User: The target is a transglycosylase SLT domain-containing protein from Aeromicrobium terrae, possibly just one domain of it, and the binder is a nanobody.

Target sequence: MVGSQADAGQASQAAPVDDSALGVAADRVSRSTLRPAIAELQKEQKERAAALKDPRTAARQLLAERGWAGEFSCLDALWSGESGWDPRATNQSSGAYGIPQSLPATKMATAGKDWRTNPITQIRWGLGYIEASYGSPCAAQAFKQGHGWY

Starting nanobody: QVQLQESGGGLVQAGSSLRLACAATGSTGRIFDAGWYRQAPGKQRGMVAIIYGRGKTYYADSVKGRFTISRDNAKNTVYLQMNSLKPEDTATYYCHASFPGRGRGFGSKYSYWGQGTQVTVSS

Predicted complex (target, then binder):
């Protein structure tokens, strides 16, 4: 039967920081635009690298942003069972993919272009899925314990 | 055997409406999540609309406000109502649906793709 396919997307912004003299406005605007964009890219790369080493800590931070700081133990039980927190975990039978085991994998593209490899993108998608489908990580974990899937 | 059957595609003029249907057949069980995806020649398959098991929906920006995904659990069918169609909506439309899994090794959902239905919108 038919298999699954995948895609992702991402964007960035710039801000002014240049103190150049009059008559170099084009160069000053160019450097001002590039400096904030470079800083944001470096921050994103640093956050991604940290999440690859320790996706659980990244998930705690993202849970707290959603008001779910107390839900980590349920999320940990859920995603340990789904993927072992491996952003490249693949269920060979179903095609479910990544930390949250998205099915099809390409649903995660709604959270970012880099969904195939970026654990932050996968966690953001997975928390959104949990909210939309179950209401909370503890509700999702209870559902999986009663049904064998989520 | 066919697990998902799409229907309702066709050739229409810009501004027209179409309704796609995706019926689960055979012994698949009830649809849990479903979605519509589309692929134009030379492009990758992209998400159009998703409906999750509790009814929450998501749409691609390009179709938001014009397309509506819905489901009929009694018929085990998912629909895509496509209003105000544009030439850029021209593509093969594919249904994807997931179904309950079984056991730890089969504790994940399993899923199928339909074979696709062509939608062509002329200007």
């Amino acid at each position: 039967m038919v298999g699954s396919q995948a895609d992702a997307g991402q964007a960035s912004q710039a801000a002014p920081v240049d103190d150049s003299a009059l008559g170099v406005a084009a160069d000053r605007v160019s450097r001002s635009t590039l400096r904030p964009a470079i800083a944001e890219l470096q921050k994103e790369q640093k956050e991604r690298a940290a999440a690859l080493k320790d996706p659980r800590t990244a998930a705690r931070q993202l849970l707290a942003e959603r008001g779910w700081a107390g839900e980590f133990s349920c999320l940990d039980a859920l995603w340990s069972g789904e993927s072992g927190w491996d952003p490249r975990a693949t269920n060979q039978s179903s095609g479910a993919y990544g930390i949250p085991q998205s099915l099809p994998a390409t649903k995660m593209a709604t959270a970012g272009k880099d969904w195939r490899t970026n654990p932050i993108t996968q966690i953001r998608w997975g928390l959104g899925y949990i909210e939309a489908s179950y209401g909370s990580p503890c509700a999702a974990q209870a559902f999986k314990q009663g049904h064998g899937w989520y | 055997q066919v697990q998902l059957q799409e229907s309702g595609g066709g050739l229409v003029q810009a501004g027209s409406s179409l309704r796609l249907a995706c019926a689960a057949t055979g012994s698949t069980g009830r649809i849990f999540d479903a979605g519509w995806y589309r692929q134009a020649p030379g492009k990758q398959r992209g998400m159009v609309a998703i409906i999750y098991g509790r009814g929450k929906t998501y749409y691609a920006d390009s179709v938001k406000g014009r397309f509506t995904i819905s489901r009929d659990n009694a018929k085990n069918t998912v629909y895509l109502q496509m209003n105000s169609l544009k030439p850029e909506d021209t593509a093969t439309y594919y249904c994807h649906a997931s179904f309950p899994g079984r056991g730890r090794g089969f504790g994940s959902k399993y899923s199928y793709w339909g074979q696709g239905t062509q939608v062509t919108v002329s200007s």

What is the site like?

Reply: It combines helical residues, including the target's Lys107, Tyr129, Ala132 and Ser133, with loop residues such as Leu103, Pro104 and Trp149. Numbering runs sequentially along each chain, without an antibody scheme. All structures and binding effects here are computed, not measured.

User: Might the nanobody's p.Tyr58Leu/p.Tyr110Phe variant be expected to bind more poorly?

Reply: Yes, poorer binding is expected. Tyr58 in CDR2 only grazes the target's Gly128 and Ala132, and Tyr110 in CDR3 has no lasting contact. The variant cannot be placed reliably, and this step doesn't separate the two swaps.

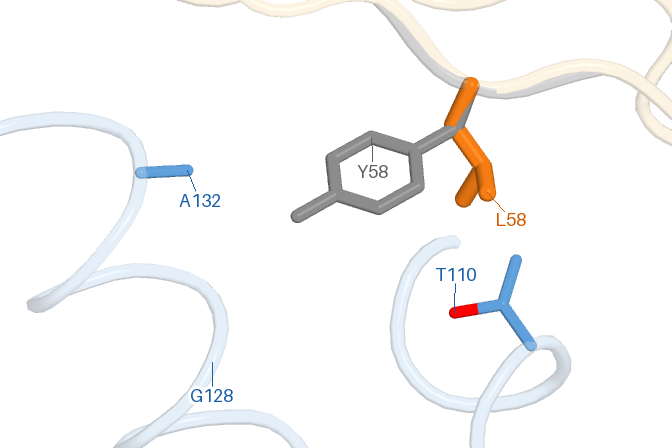
The p.Tyr58Leu swap, overlaid on the earlier pose near target Thr110, Gly128 and Ala132, with the old side chain gray, the new one orange and target residues blue. The close-ups each come from a single predicted structure, whose polar contacts are dashed; a bond that most other predictions lack is treated as absent in the text.

User: Is p.Phe32Tyr/p.Lys109Trp something I'd regret ordering?

Reply: Probably; predicted binding gets much worse. Phe32 in CDR1 rests against the target's Tyr134 and Trp149. Lys109 in CDR3 also lies against Trp149 and hydrogen-bonds to target Tyr129. No dependable pose remains, and either the added hydroxyl or the bulky indole could be responsible.

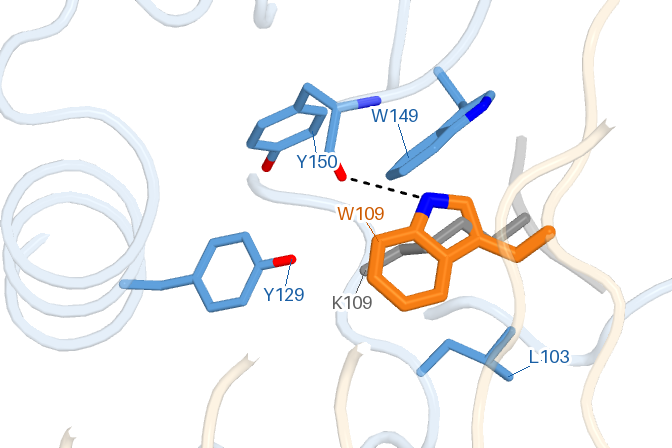
The p.Lys109Trp swap with target Leu103, Tyr129, Trp149 and Tyr150.

User: Is the effect of p.Lys109Phe alone on affinity positive, negative, or null?

Reply: Strongly negative in the prediction, with no credible pose. Lysine can lay its flexible chain along the target's Trp149 and still offer a charged, hydrogen-bonding tip. A rigid ring probably cannot fill both roles.

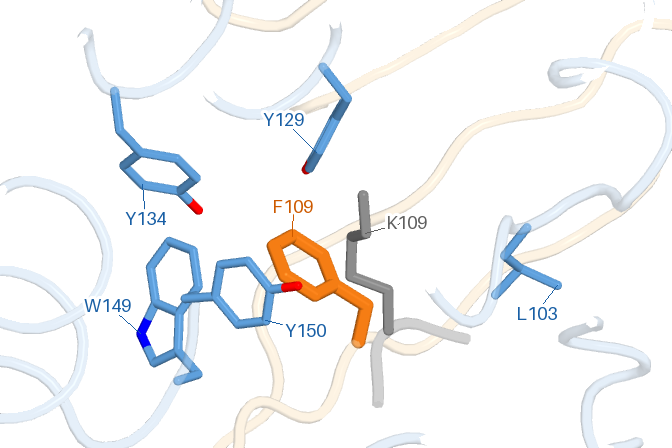
The p.Lys109Phe swap with target Tyr129, Tyr134, Trp149 and Tyr150.

User: Would p.Tyr52Lys/p.Pro100Phe bind any differently from the best design so far?

Reply: Yes, it should bind far more weakly. Tyr52 in CDR2 nestles among the target's Lys107, Trp125, Tyr129 and Ala132, while Pro100 in CDR3 meets Trp149. The variant's placement is uncertain. A positive charge near Lys107 could hurt, as could losing proline's hold on the loop's shape.

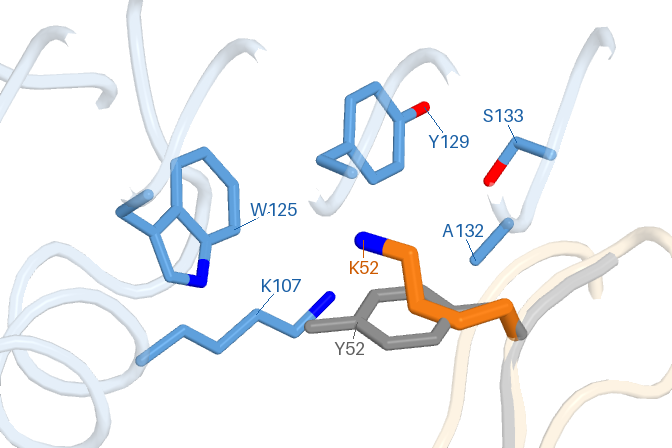
The p.Tyr52Lys swap, overlaid on the earlier pose near target Lys107, Trp125, Tyr129 and Ala132.

User: Does the nanobody bind better with p.Arg30Glu?

Reply: No, the prediction is about the same. Neither side chain at this CDR1 position keeps in contact with the target, which may be why even a charge reversal is tolerated. The starting design remains the best so far.

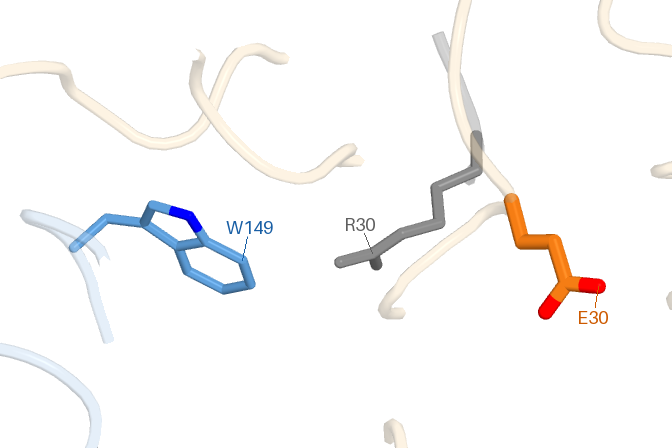
The p.Arg30Glu swap with target Trp149.

User: Might p.Tyr52His be expected to bind more poorly?

Reply: Yes, it is expected to, and its pose is unresolved. Histidine keeps a ring but is smaller and more polar, so it probably covers the surface around the target's Tyr129 and Ala132 less well than tyrosine.

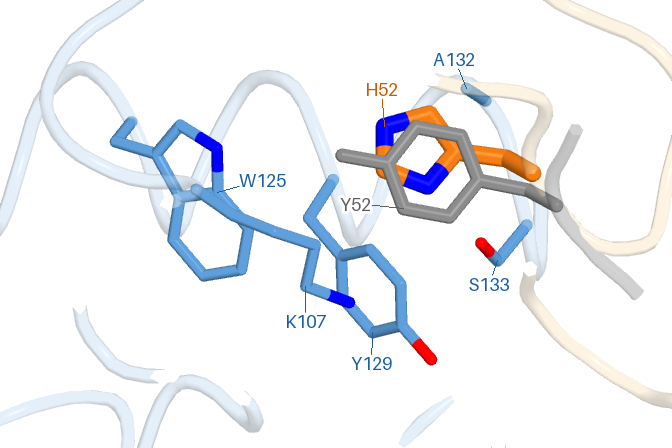
The p.Tyr52His swap with target Lys107, Trp125, Tyr129 and Ala132.

User: Would I regret ordering p.Tyr58Phe?

Reply: Not really; predicted binding is essentially unchanged. The pose shifts, and the ring trades its faint contact with the target's Gly128 and Ala132 for a seat against target Thr110. The hydroxyl seems dispensable, but with no gain, the swap isn't kept.

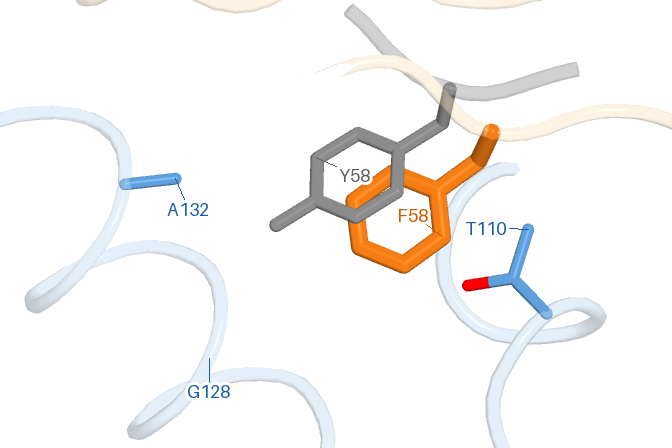
The p.Tyr58Phe swap with target Thr110, Gly128 and Ala132.

User: Is the effect of p.Tyr112Asn positive, negative, or null?

Reply: Null, as computed. This CDR3 position makes no persistent target contact with either residue, so the interface apparently has little use for its ring. Tyr112 stays.

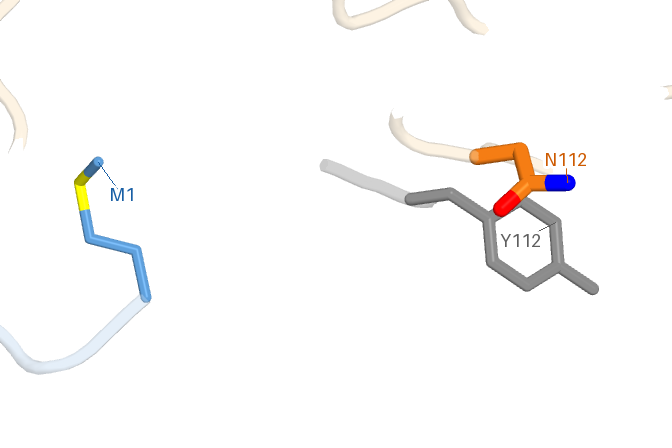
The p.Tyr112Asn swap with target Met1.

User: Would p.Tyr110Asn bind any differently from the best design so far?

Reply: Yes, more weakly by prediction, and without a trustworthy pose. Contacts don't explain this, since the nanobody's Tyr110 has no consistent partner on the target. It may help support the shape of CDR3.

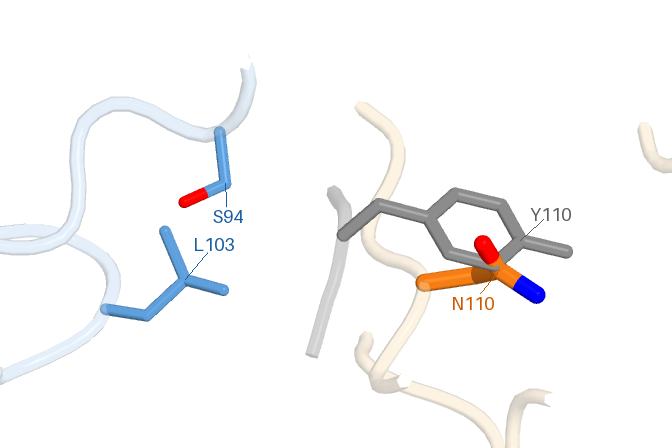
The p.Tyr110Asn swap with target Ser94 and Leu103.

User: Does the nanobody bind better with p.Tyr52Gln/p.Lys109Asp?

Reply: No, it is predicted to be far worse, and no clear pose emerges. Glutamine removes the ring beside the target's Tyr129 and Ala132, while aspartate shortens and reverses the charge of the side chain against Trp149. Both are plausible causes.

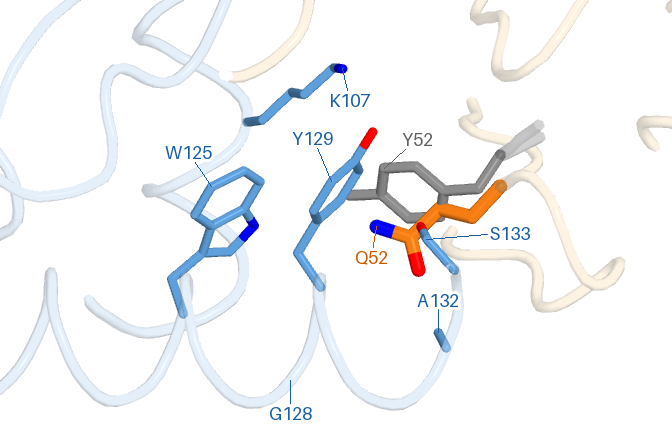
The p.Tyr52Gln swap with target Lys107, Trp125, Tyr129 and Ala132.

User: Might p.Ser98Ile/p.Ser108His be expected to bind more poorly?

Reply: No; it should bind far better. In CDR3, Ser98 has no regular partner, whereas Ile98 settles against the target's Leu103, a natural hydrophobic pairing. Ser108 brushes the target's Gly148 and Trp149, and His108 is similarly light on His147 and Trp149. The gain comes despite Lys109 losing its hydrogen bond to target Tyr129. This step can't divide the credit, and both swaps carry forward.

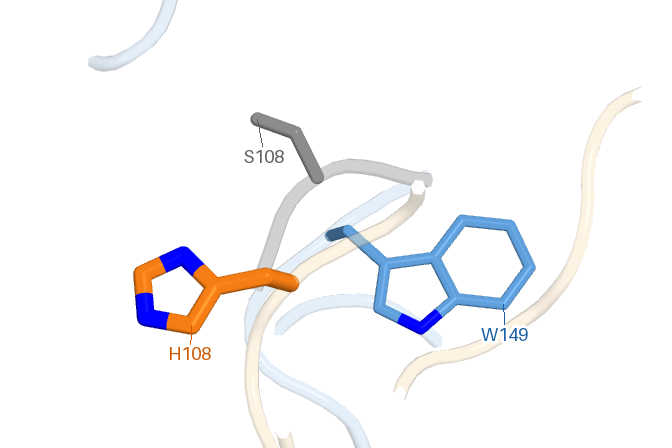
The p.Ser108His swap near target Trp149, with the old binder overlaid on the new pose.

User: Is p.Ile50Asn something I'd regret adding?

Reply: No, it improves predicted binding. Ile50 in CDR2 presses on the target's Lys107, while Asn50 only skims it. Elsewhere, framework Met47 gains contact with target Thr110, Tyr52 sits against target Ala132, and Arg54 forms a backbone-to-backbone hydrogen bond with that alanine. The polar, less obstructive side chain may let CDR2 seat better. This becomes the best design so far.

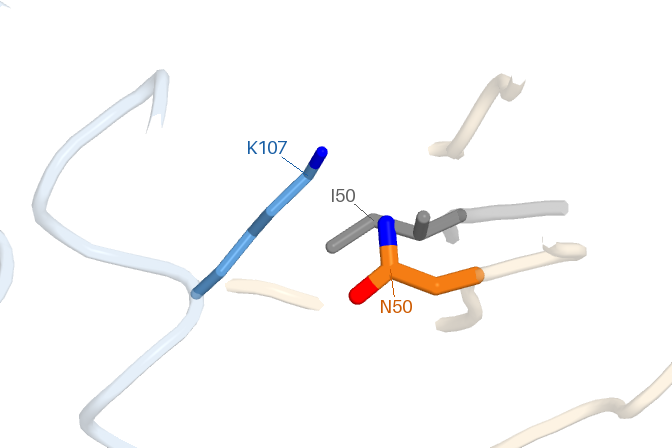
The p.Ile50Asn swap with target Lys107.

User: Is the effect of reverting with p.Ile98Ser positive, negative, or null?

Reply: Negative, and the predicted loss is large. Serine gives up the contact with the target's Leu103, and the pose moves. Lys109 regains its hydrogen bond to target Tyr129, but that doesn't compensate. With His108 still present, this isolates Ile98 as a major contributor, probably through hydrophobic packing, so it stays.

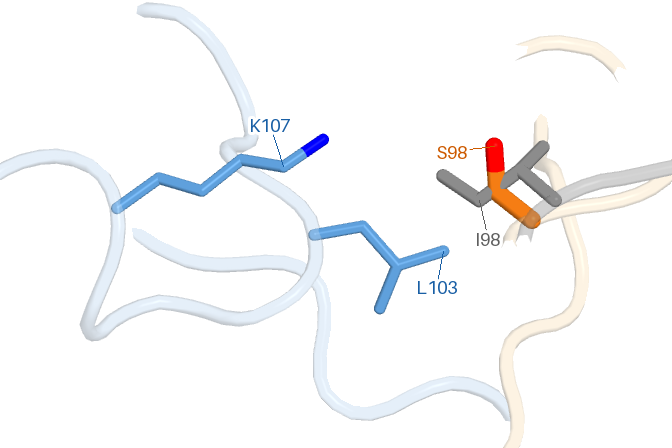
The p.Ile98Ser swap with target Leu103 and Lys107.

User: Would p.Tyr58Ile/p.Ile98Pro bind any differently from the best design so far?

Reply: Yes, it is modelled as binding more weakly. Ile58 loses tyrosine's light touch on the target's Gly128 and Ala132, and Pro98 scarcely reaches Leu103. In the shifted pose, the nanobody's Phe32 leaves Trp149 for Ser133, and Met47 leaves target Thr110. Its Asp33 exchanges a salt bridge with Lys107 for packing and a hydrogen bond with Tyr129. Poorer coverage of Leu103 fits the serine result, though either swap may contribute.

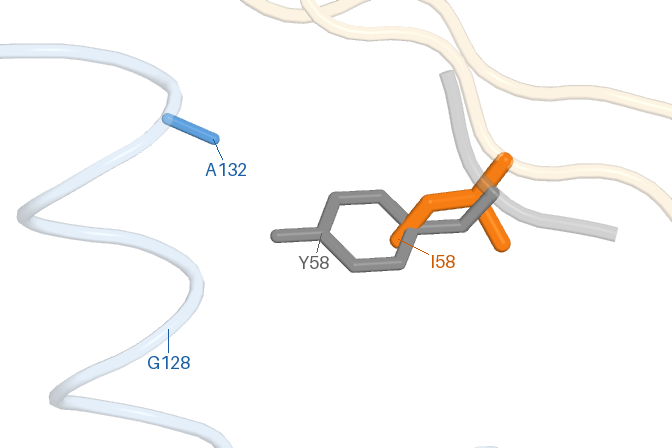
The p.Tyr58Ile swap with target Gly128 and Ala132.

User: Does the nanobody bind better with p.Gly53Pro?

Reply: Yes, far better, according to the prediction. Gly53 in CDR2 hardly meets the target's Ala132 and Ser133. Pro53 fits against Ser133, and Phe32 gains contact there too. Proline adds nonpolar surface and may also steady the loop in a suitable shape. The swap is kept.

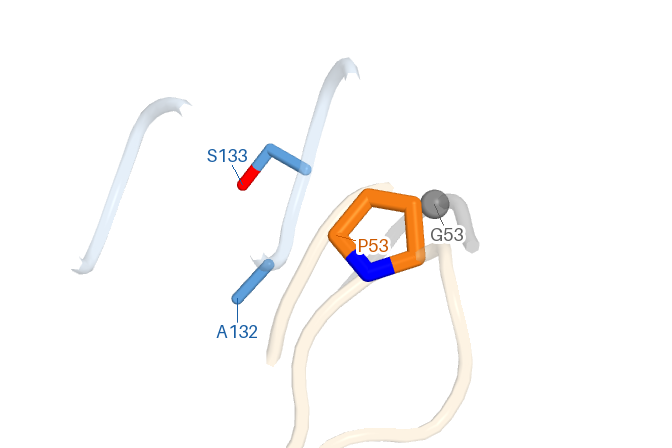
The p.Gly53Pro swap with target Ala132 and Ser133.

User: Which design is best overall?

Reply: The one carrying p.Ile50Asn/p.Gly53Pro/p.Ser98Ile/p.Ser108His. It has a confidently modelled interface and is predicted to bind far better than the start.

Final sequence: QVQLQESGGGLVQAGSSLRLACAATGSTGRIFDAGWYRQAPGKQRGMVANIYPRGKTYYADSVKGRFTISRDNAKNTVYLQMNSLKPEDTATYYCHAIFPGRGRGFGHKYSYWGQGTQVTVSS

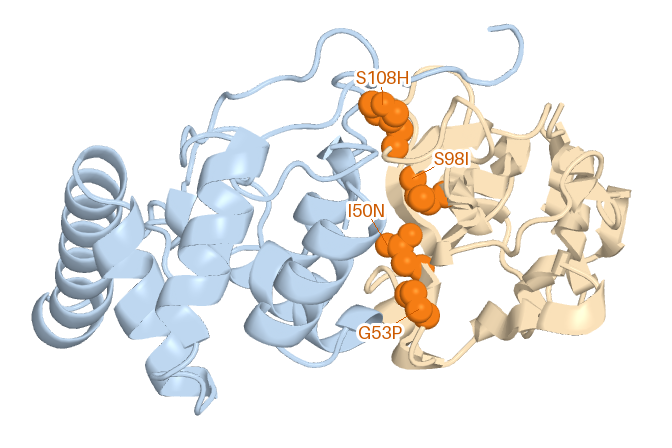
The whole final complex, with the target pale blue, the binder pale orange and the side chains that differ from the start as orange spheres.

User: What does this target want from a binder?

Reply: The predictions favor a hydrophobic side chain at binder position 98, such as isoleucine, covering the target's Leu103. Nearby, the binder's Ser111 also meets Leu103, and Tyr37, His96 and Trp113 surround target Pro104.

In CDR2 they favor asparagine over isoleucine at 50, tyrosine at 52 against the target's Tyr129 and Ala132, and proline at 53 against Ser133. The binder's Arg54 hydrogen-bonds to the backbone of Glu131 and Ala132, and its Asp33 supplies the negative charge opposite Lys107, though neither is swapped here.

The target's Trp149 is met by the binder's Phe32, Pro100 and Lys109, plus a backbone hydrogen bond from His108. A long, flexible lysine looks well suited to 109, where it also bonds to the backbone of target Tyr150.

Binder positions 30 and 112 appear tolerant, and 58 accepts phenylalanine. The predictions argue against shrinking Ile98 or Tyr52, putting a ring at 109, or assuming that a residue without target contacts, like Tyr110, is free to change.